Substitutions in a minibinder against a DUF433 domain-containing protein

The starting design is a helical minibinder of 93 residues that rests its first and fourth helices against the target, a DUF433 domain-containing protein from Ignavibacteria. All structures and binding effects described here are predicted by computation, and none has been measured.

Target sequence, possibly one domain of the protein: MYNYKRITIDPNKMGGVPCIRDLRMPISTIIAMLAEGYDENYILAEHSELEKEDIKEALKFASEQLRYRELPLAI

Starting binder sequence: MSEEEERAYYLWQIALEALALARPGASKEVLERYYRRAEEIVKQETDPEERREQEELLDAFGRLIRNIDSPEYKGYKERFRILLRRYHRRRRQ

Structure prediction before any mutation:
Amino acid sequence: MYNYKRITIDPNKMGGVPCIRDLRMPISTIIAMLAEGYDENYILAEHSELEKEDIKEALKFASEQLRYRELPLAI
Amino acid sequence: MSEEEERAYYLWQIALEALALARPGASKEVLERYYRRAEEIVKQETDPEERREQEELLDAFGRLIRNIDSPEYKGYKERFRILLRRYHRRRRQ
């Protein structure tokens, strides 16, 4: 059970993927933006509904999700 | 947001996540699954001009998938990235 105040999982919203607060913004989308080279300031400027703490919590959530999962990494 | 705006935003999210995964050695099955999700959204679009833009984006995505392991993959990825960025900017007003 994760204690993330800024992350919601609602089966009726976006297929139940984890999202930021009441936004239709999946954690995976935030990670994808960072992976494509968007820095934090650019993300916040382009998405005024997001807050700095939202991005931080998304990264912590992603990190925790990977810790206990055994996944084959693409090489 | 309107239903049309939500649909466009969801298409952008799917395509962006696919763009981030697209590199040589990526699972074509996974990329094709993203493509089919995007295709379902495009099929729902009734405005001809919006659908044309969405179809252009989907075509670039399809070409990237087919060429993911080719020496030209970076050009296909860059084309997809440019179209996706343009698509998103038009909806951020």

Along binder helix 1, Tyr10 touches target Met14, Trp12 lies against target Thr29, Met33 and His47, and Gln13 hydrogen-bonds to the backbone of target Arg24. Further on, binder Glu17 hydrogen-bonds to target Ser28 and Thr29, while binder Leu16, Leu19 and Ala20 together cover target Ala32, Met33 and Glu36. From helix 4, binder Lys77 and Arg81 form salt bridges with target Glu36, and binder Arg92 hydrogen-bonds to the backbone of target Glu46.

Every substitution is in the binder. Each variant is compared with the reference, the best design so far, which at first is the starting design.

1. What does A20H do in helix 1? Prediction: The modelled interaction gets weaker. Binder Ala20 sits against target Ala32, one methyl side chain meeting another. The variant cannot be placed reliably on the target, so its contacts are unknown, but an imidazole ring may need more room than this spot offers. Ala20 stays.

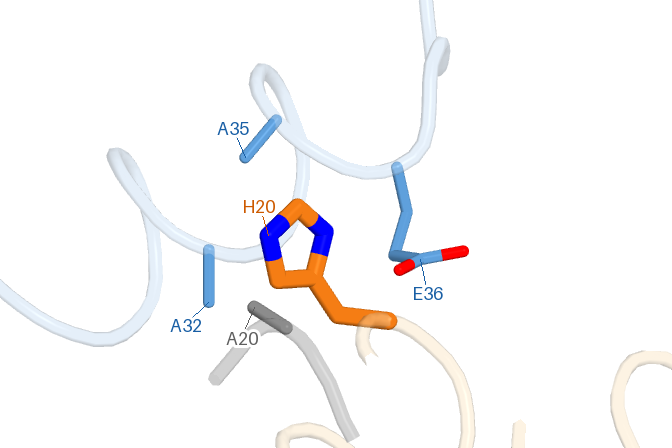
A20H, with the old side chain in gray, the new one in orange, and target Ala32, Ala35 and Glu36 in blue. Throughout, dashed lines are the polar contacts of just the one model drawn; the text follows the consensus of the predictions, so the two can differ.

2. How does the charge reversal R85E in helix 4 fare? Prediction: It scores about level with the reference and is not kept. Binder Arg85 only grazes target Tyr38, whereas glutamate forms a hydrogen bond with it. The new bond may simply repay the cost of taking those polar groups away from water.

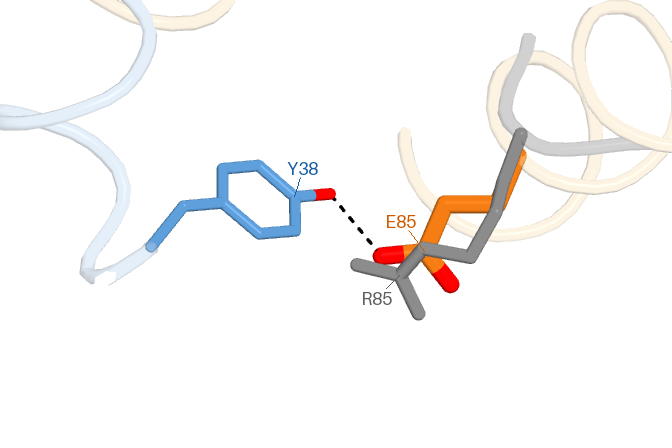
R85E beside target Tyr38.

3. What follows from E6P/R81K, in helices 1 and 4? Prediction: The modelled interaction is essentially unchanged, and the reference stands. Binder Glu6 makes only glancing contact with target Arg24, while binder Arg81 pairs with target Glu36. Lysine preserves the positive charge, and proline is often tolerated near the start of a helix. Both could contribute to the neutral result, but the variant's position is too uncertain to tell whether the salt bridge survives.

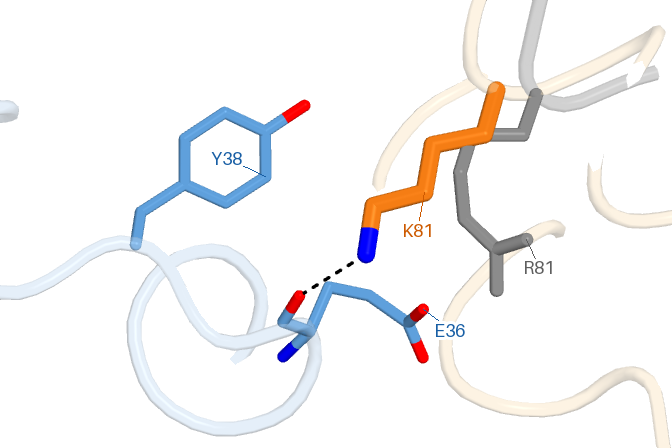
R81K with target Glu36 and Tyr38.

4. What happens when E17D shortens an acidic side chain in helix 1? Prediction: The variant scores below the reference. Binder Glu17 hydrogen-bonds to target Ser28 and Thr29, including the latter's backbone, and also touches target Ala32. No dependable arrangement emerges for aspartate. Since the charge is the same, the likely problem is reach: with one methylene fewer, the carboxylate may fall short of its partners. Glu17 is retained.

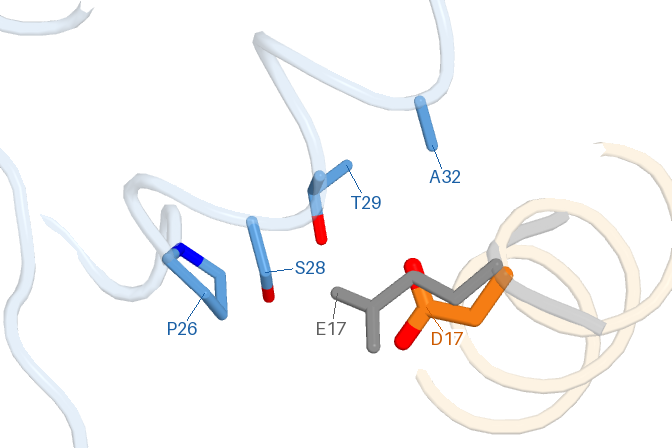
E17D with target Pro26, Ser28, Thr29 and Ala32.

5. How does Q13N/Y87W compare with the reference? Prediction: The pair weakens the modelled interaction and is dropped. Binder Gln13 bonds to the backbone of target Arg24 and rests on target Thr29, while binder Tyr87, in helix 4, has no lasting contact with the target. With two simultaneous changes and no trustworthy structure for the variant, the loss cannot be assigned to either.

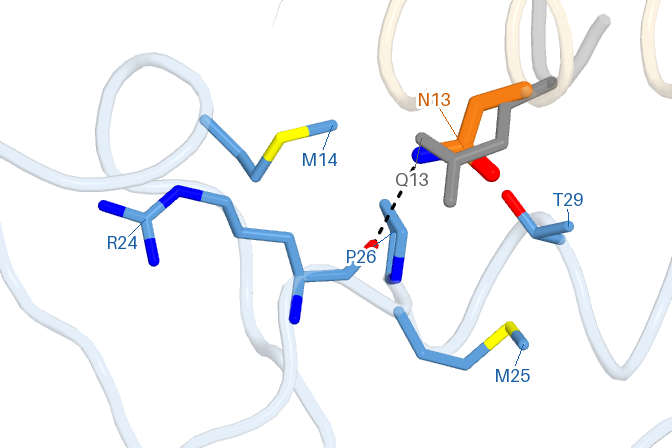
Q13N near target Arg24, Pro26 and Thr29.

6. What is the effect of L16M, in the middle of helix 1? Prediction: The modelled interaction gets stronger, and this variant becomes the reference. Binder Leu16 lies against target Ala32 and Met33. Methionine keeps both contacts and extends to target Glu36 and Tyr38, probably because its longer, unbranched chain can follow the surface further. A salt bridge also appears between binder Arg89 and target Glu46.

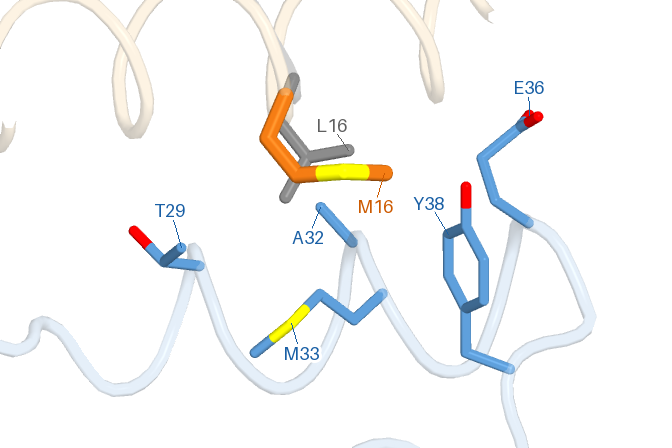
L16M among target Ala32, Met33, Glu36 and Tyr38.

7. What does M16G do at the same position? Prediction: It scores far below the reference, so Met16 stays. Glycine has no side chain with which to cover target Ala32, Met33, Glu36 and Tyr38, and the variant finds no clear placement. Lost nonpolar packing is a likely cause, perhaps compounded by glycine's tendency to loosen a helix.

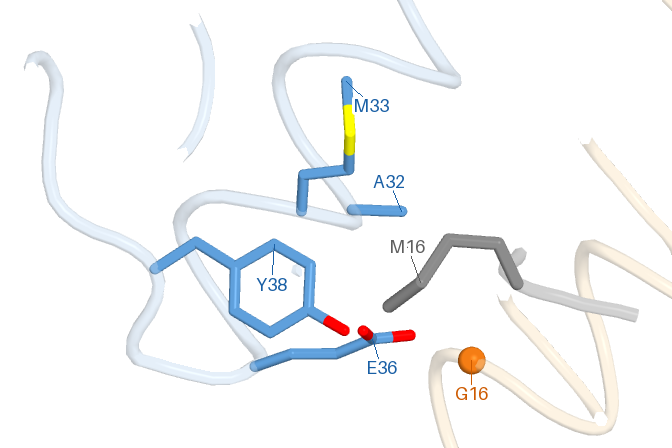
M16G facing target Ala32, Met33, Glu36 and Tyr38.

8. Where does M16F/R92S stand? Prediction: The modelled interaction becomes much weaker, and neither substitution is kept. In the reference, binder Met16 spans the patch around target Met33, and binder Arg92 leans on target Glu46. The variant's geometry is unresolved. A rigid phenyl ring may fit poorly where methionine can bend, and serine may be too short to reach the target, but the two effects cannot be separated.

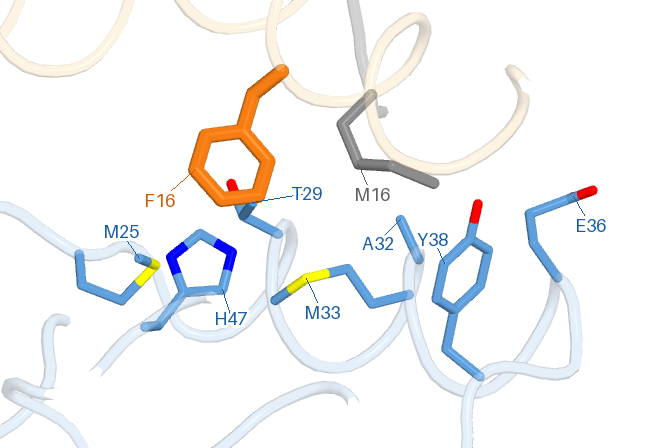
M16F with target residues including Ala32, Met33, Glu36 and Tyr38.

9. What comes of placing a ring in helix 1 with Q13H? Prediction: The variant roughly ties with the reference, which keeps Gln13. Like glutamine, histidine bonds to the backbone of target Arg24 and touches target Pro26 and Thr29. It adds contacts with target Met14 and Met25 and a hydrogen bond to Thr29. Nearby, binder Tyr9 meets target Arg24, and binder Met16 shifts from target Ala32 to Thr29. Extra contacts evidently need not raise predicted affinity.

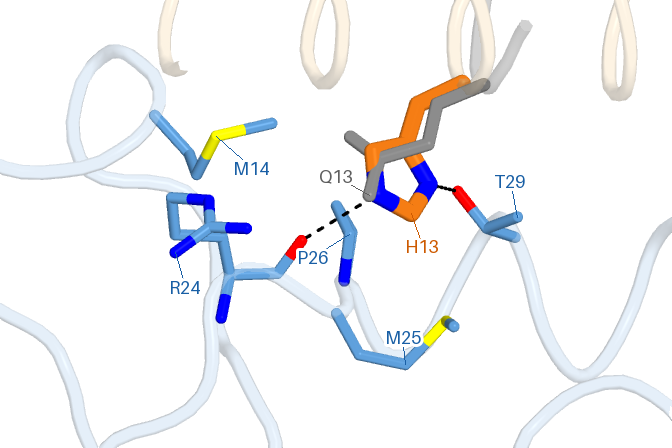
Q13H with target Met14, Arg24, Met25, Pro26 and Thr29.

10. How does the design respond to L19R in helix 1? Prediction: It scores far below the reference, and Leu19 remains. Binder Leu19 rests against target Glu36, so arginine might seem a natural partner, yet no credible bound arrangement results. Binder Lys77 and Arg81 already pair with that glutamate. Another positive charge could crowd them while sacrificing leucine's nonpolar contact.

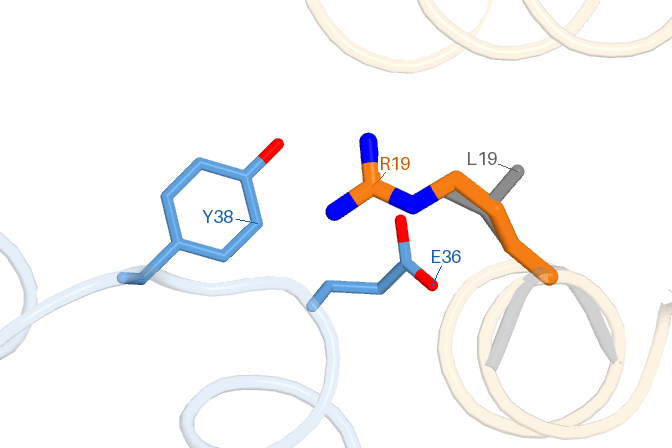
L19R overlaid on the earlier design's pose, beside target Glu36 and Tyr38.

11. What does Y9N change, earlier in helix 1? Prediction: The modelled interaction holds about steady, and the substitution is not adopted. In this reference, binder Tyr9 hydrogen-bonds to target Glu49, whereas asparagine merely brushes target Arg24. The tyrosine's bond therefore seems to contribute little.

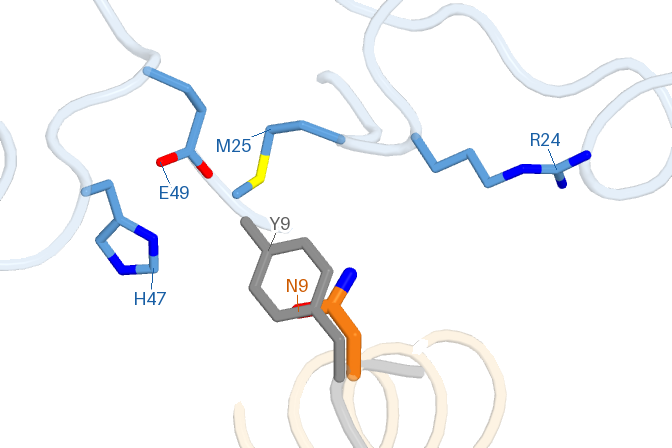
Y9N with target Arg24, Met25, His47 and Glu49.

12. What results from Q13N/R52A, in helices 1 and 3? Prediction: This pair scores above the reference and replaces it. Binder Asn13 keeps glutamine's bond to the backbone of target Arg24 and its contacts with target Pro26 and Thr29, while binder Met16 trades target Ala32 for Thr29. Binder position 52 has no persistent target contact before or after. These contacts do not explain the gain. Q13N also appeared in variant 5, which scored lower, so the accompanying substitution or the surrounding sequence appears to matter.

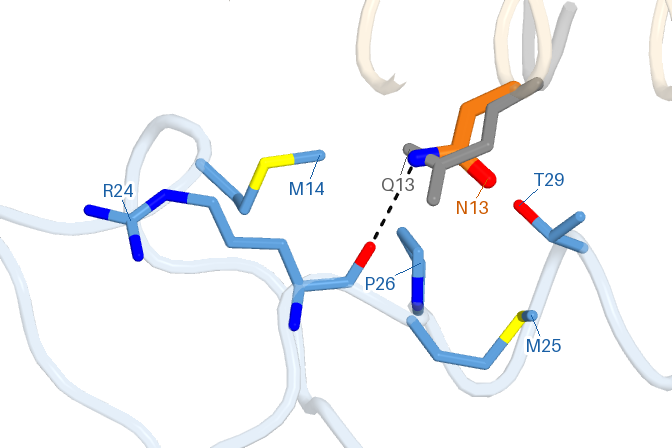
Q13N alongside target Met14, Arg24, Met25, Pro26 and Thr29.

13. How does R92K, at the end of helix 4, compare? Prediction: There is no appreciable change, and Arg92 stays. In the current reference, binder Arg92 hydrogen-bonds to target Ser48 and forms a salt bridge with target Glu49. Lysine instead lies against target Glu46 and bonds to its backbone. A long, positive side chain seems to have comparable options along this acidic stretch.

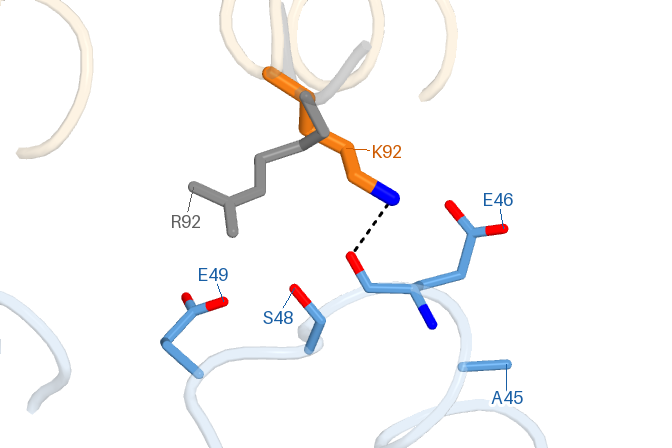
R92K near target Ala45, Glu46, Ser48 and Glu49.

14. What happens when N13I/R85V makes two polar positions nonpolar? Prediction: The modelled interaction strengthens, and both substitutions enter the reference. Binder Ile13 gives up the bond to the backbone of target Arg24, keeps contact with target Pro26 and Thr29, and reaches target Met14. Binder position 85 stays peripheral, skimming target Tyr38 and Tyr42 in place of Tyr42 and Glu46, and binder Glu17 loses contact with target Ala32. Isoleucine plausibly suits its methionine and proline neighbours, though either substitution could be responsible.

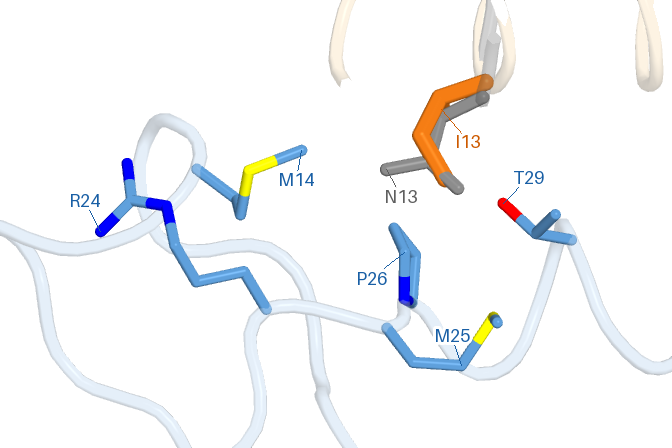
N13I with target Met14, Arg24, Pro26 and Thr29.

15. What is the outcome of Y9Q in helix 1? Prediction: The variant scores above the reference and takes its place. Binder Tyr9 now lies against target Arg24, and glutamine replaces that contact with a hydrogen bond to the Arg24 backbone. Binder Glu6, Trp12 and Glu17 gain contacts with target Arg24, Met25 and Ala32 respectively, while binder Ile13 leaves target Thr29. Glutamine may reach a backbone group that the shorter asparagine of variant 11 could not, although position 13 was still bonding to that backbone in the reference used then.

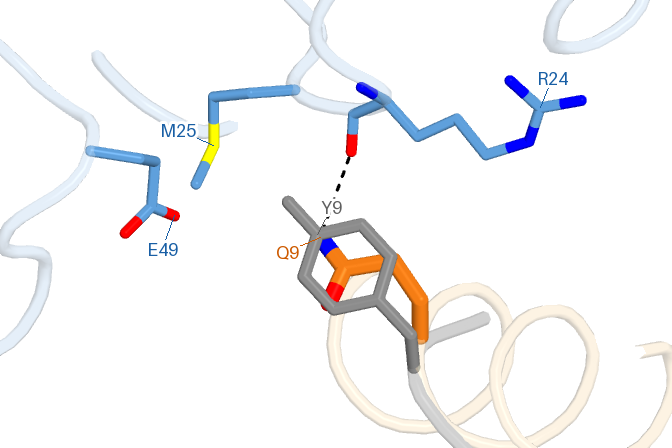
Y9Q beside target Arg24, Met25 and Glu49.

16. What does E6H/K77G do across helices 1 and 4? Prediction: A weaker modelled interaction leaves the reference in place. Binder His6 still touches target Arg24, but a hydrogen bond replaces glutamate's salt bridge. Binder Gly77 loses lysine's salt bridge with target Glu36 and offers no stable contact in return. Either lost charge pair could account for the decline, as could glycine's flexibility within a helix.

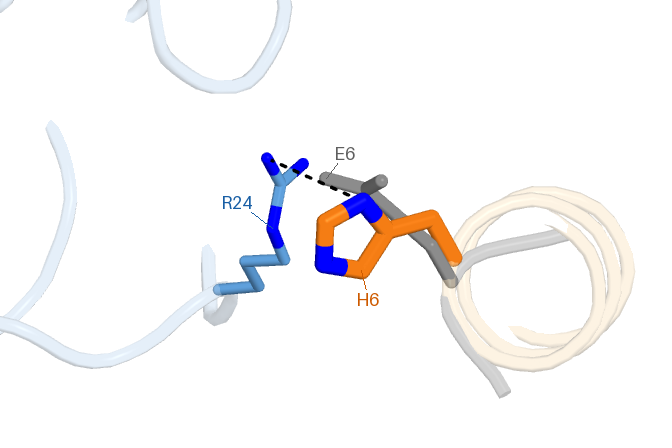
E6H next to target Arg24.

17. How does Q9M fare? Prediction: It scores below the reference, so Gln9 is kept. Methionine is similar in length to glutamine but lacks its amide. The hydrogen bond to the backbone of target Arg24 disappears, leaving only faint contact with target Arg24 and Met25. This suggests that glutamine's advantage depends on its polar tip as well as its reach.

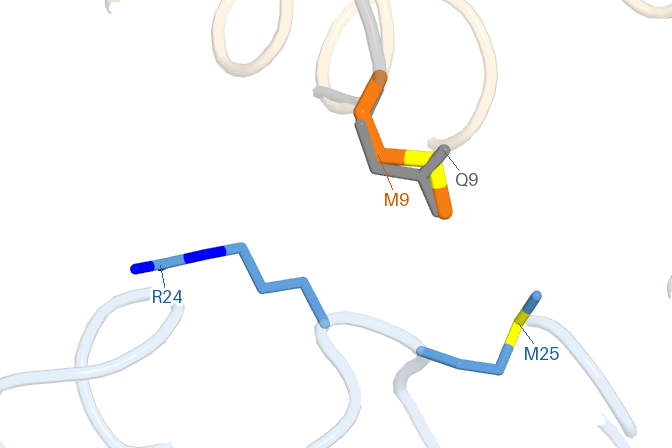
Q9M with target Arg24 and Met25.

18. What follows from L19Y/R92H? Prediction: The modelled interaction gets far weaker, and the pair is set aside. In the reference, binder Leu19 contacts target Glu36, and binder Arg92 forms a salt bridge with target Glu49. How the variant would sit is unclear. Tyrosine may be too bulky, and histidine is shorter than arginine and mostly uncharged, but neither substitution is tested alone.

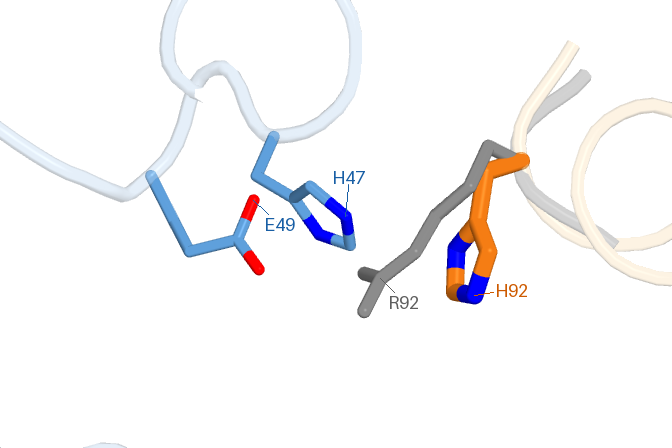
R92H overlaid on the earlier design's pose, near target His47 and Glu49.

The best design overall is variant 15, which scores far above the starting design and differs from it by Y9Q/Q13I/L16M/R52A/R85V. Its interface is predicted with confidence.

Final binder sequence: MSEEEERAQYLWIIAMEALALARPGASKEVLERYYRRAEEIVKQETDPEERAEQEELLDAFGRLIRNIDSPEYKGYKERFRILLVRYHRRRRQ

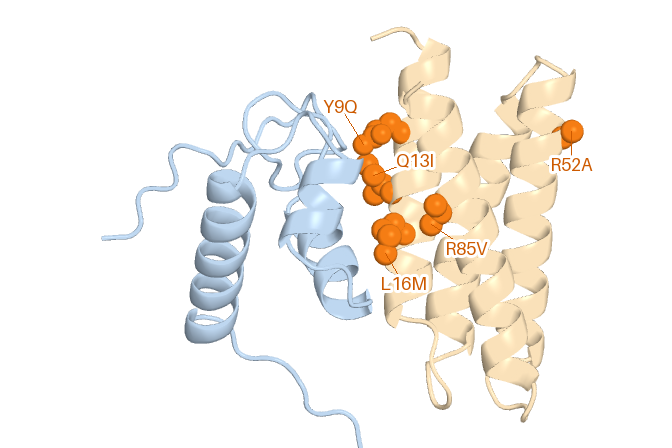
The whole final complex, with the target in pale blue, the binder in pale orange, and side chains that differ from the start as orange spheres.

Against this target, the predictions favor a largely nonpolar face on binder helix 1. Flexible Met16 covers target Thr29, Met33, Glu36 and Tyr38, with Leu19 against target Glu36 and small Ala20 against target Ala32. Binder Tyr10 and Trp12 supply aromatic contacts, though neither is varied. Binder position 13, beside target Pro26, accepts several side chains, with isoleucine favored in combination with Val85.

Around that face, the predictions favor polar side chains long enough to meet their partners: binder Glu17 for target Ser28 and Thr29, and binder Gln9 for the backbone of target Arg24. The favored design also matches charges, pairing binder Glu6 with target Arg24, binder Lys77 and Arg81 with target Glu36, and binder Arg89 and Arg92 with target Glu46 and Glu49 respectively. Binder His88 adds a hydrogen bond to the backbone of target Glu46.

In the binder, the predictions disfavor glycine at position 16, a shorter acid at 17, arginine at 19, histidine at 20 and methionine in place of Gln9. On the less direct evidence of paired substitutions, they also argue against aromatic rings at 16 or 19 and against removing the charges at 6, 77 or 92.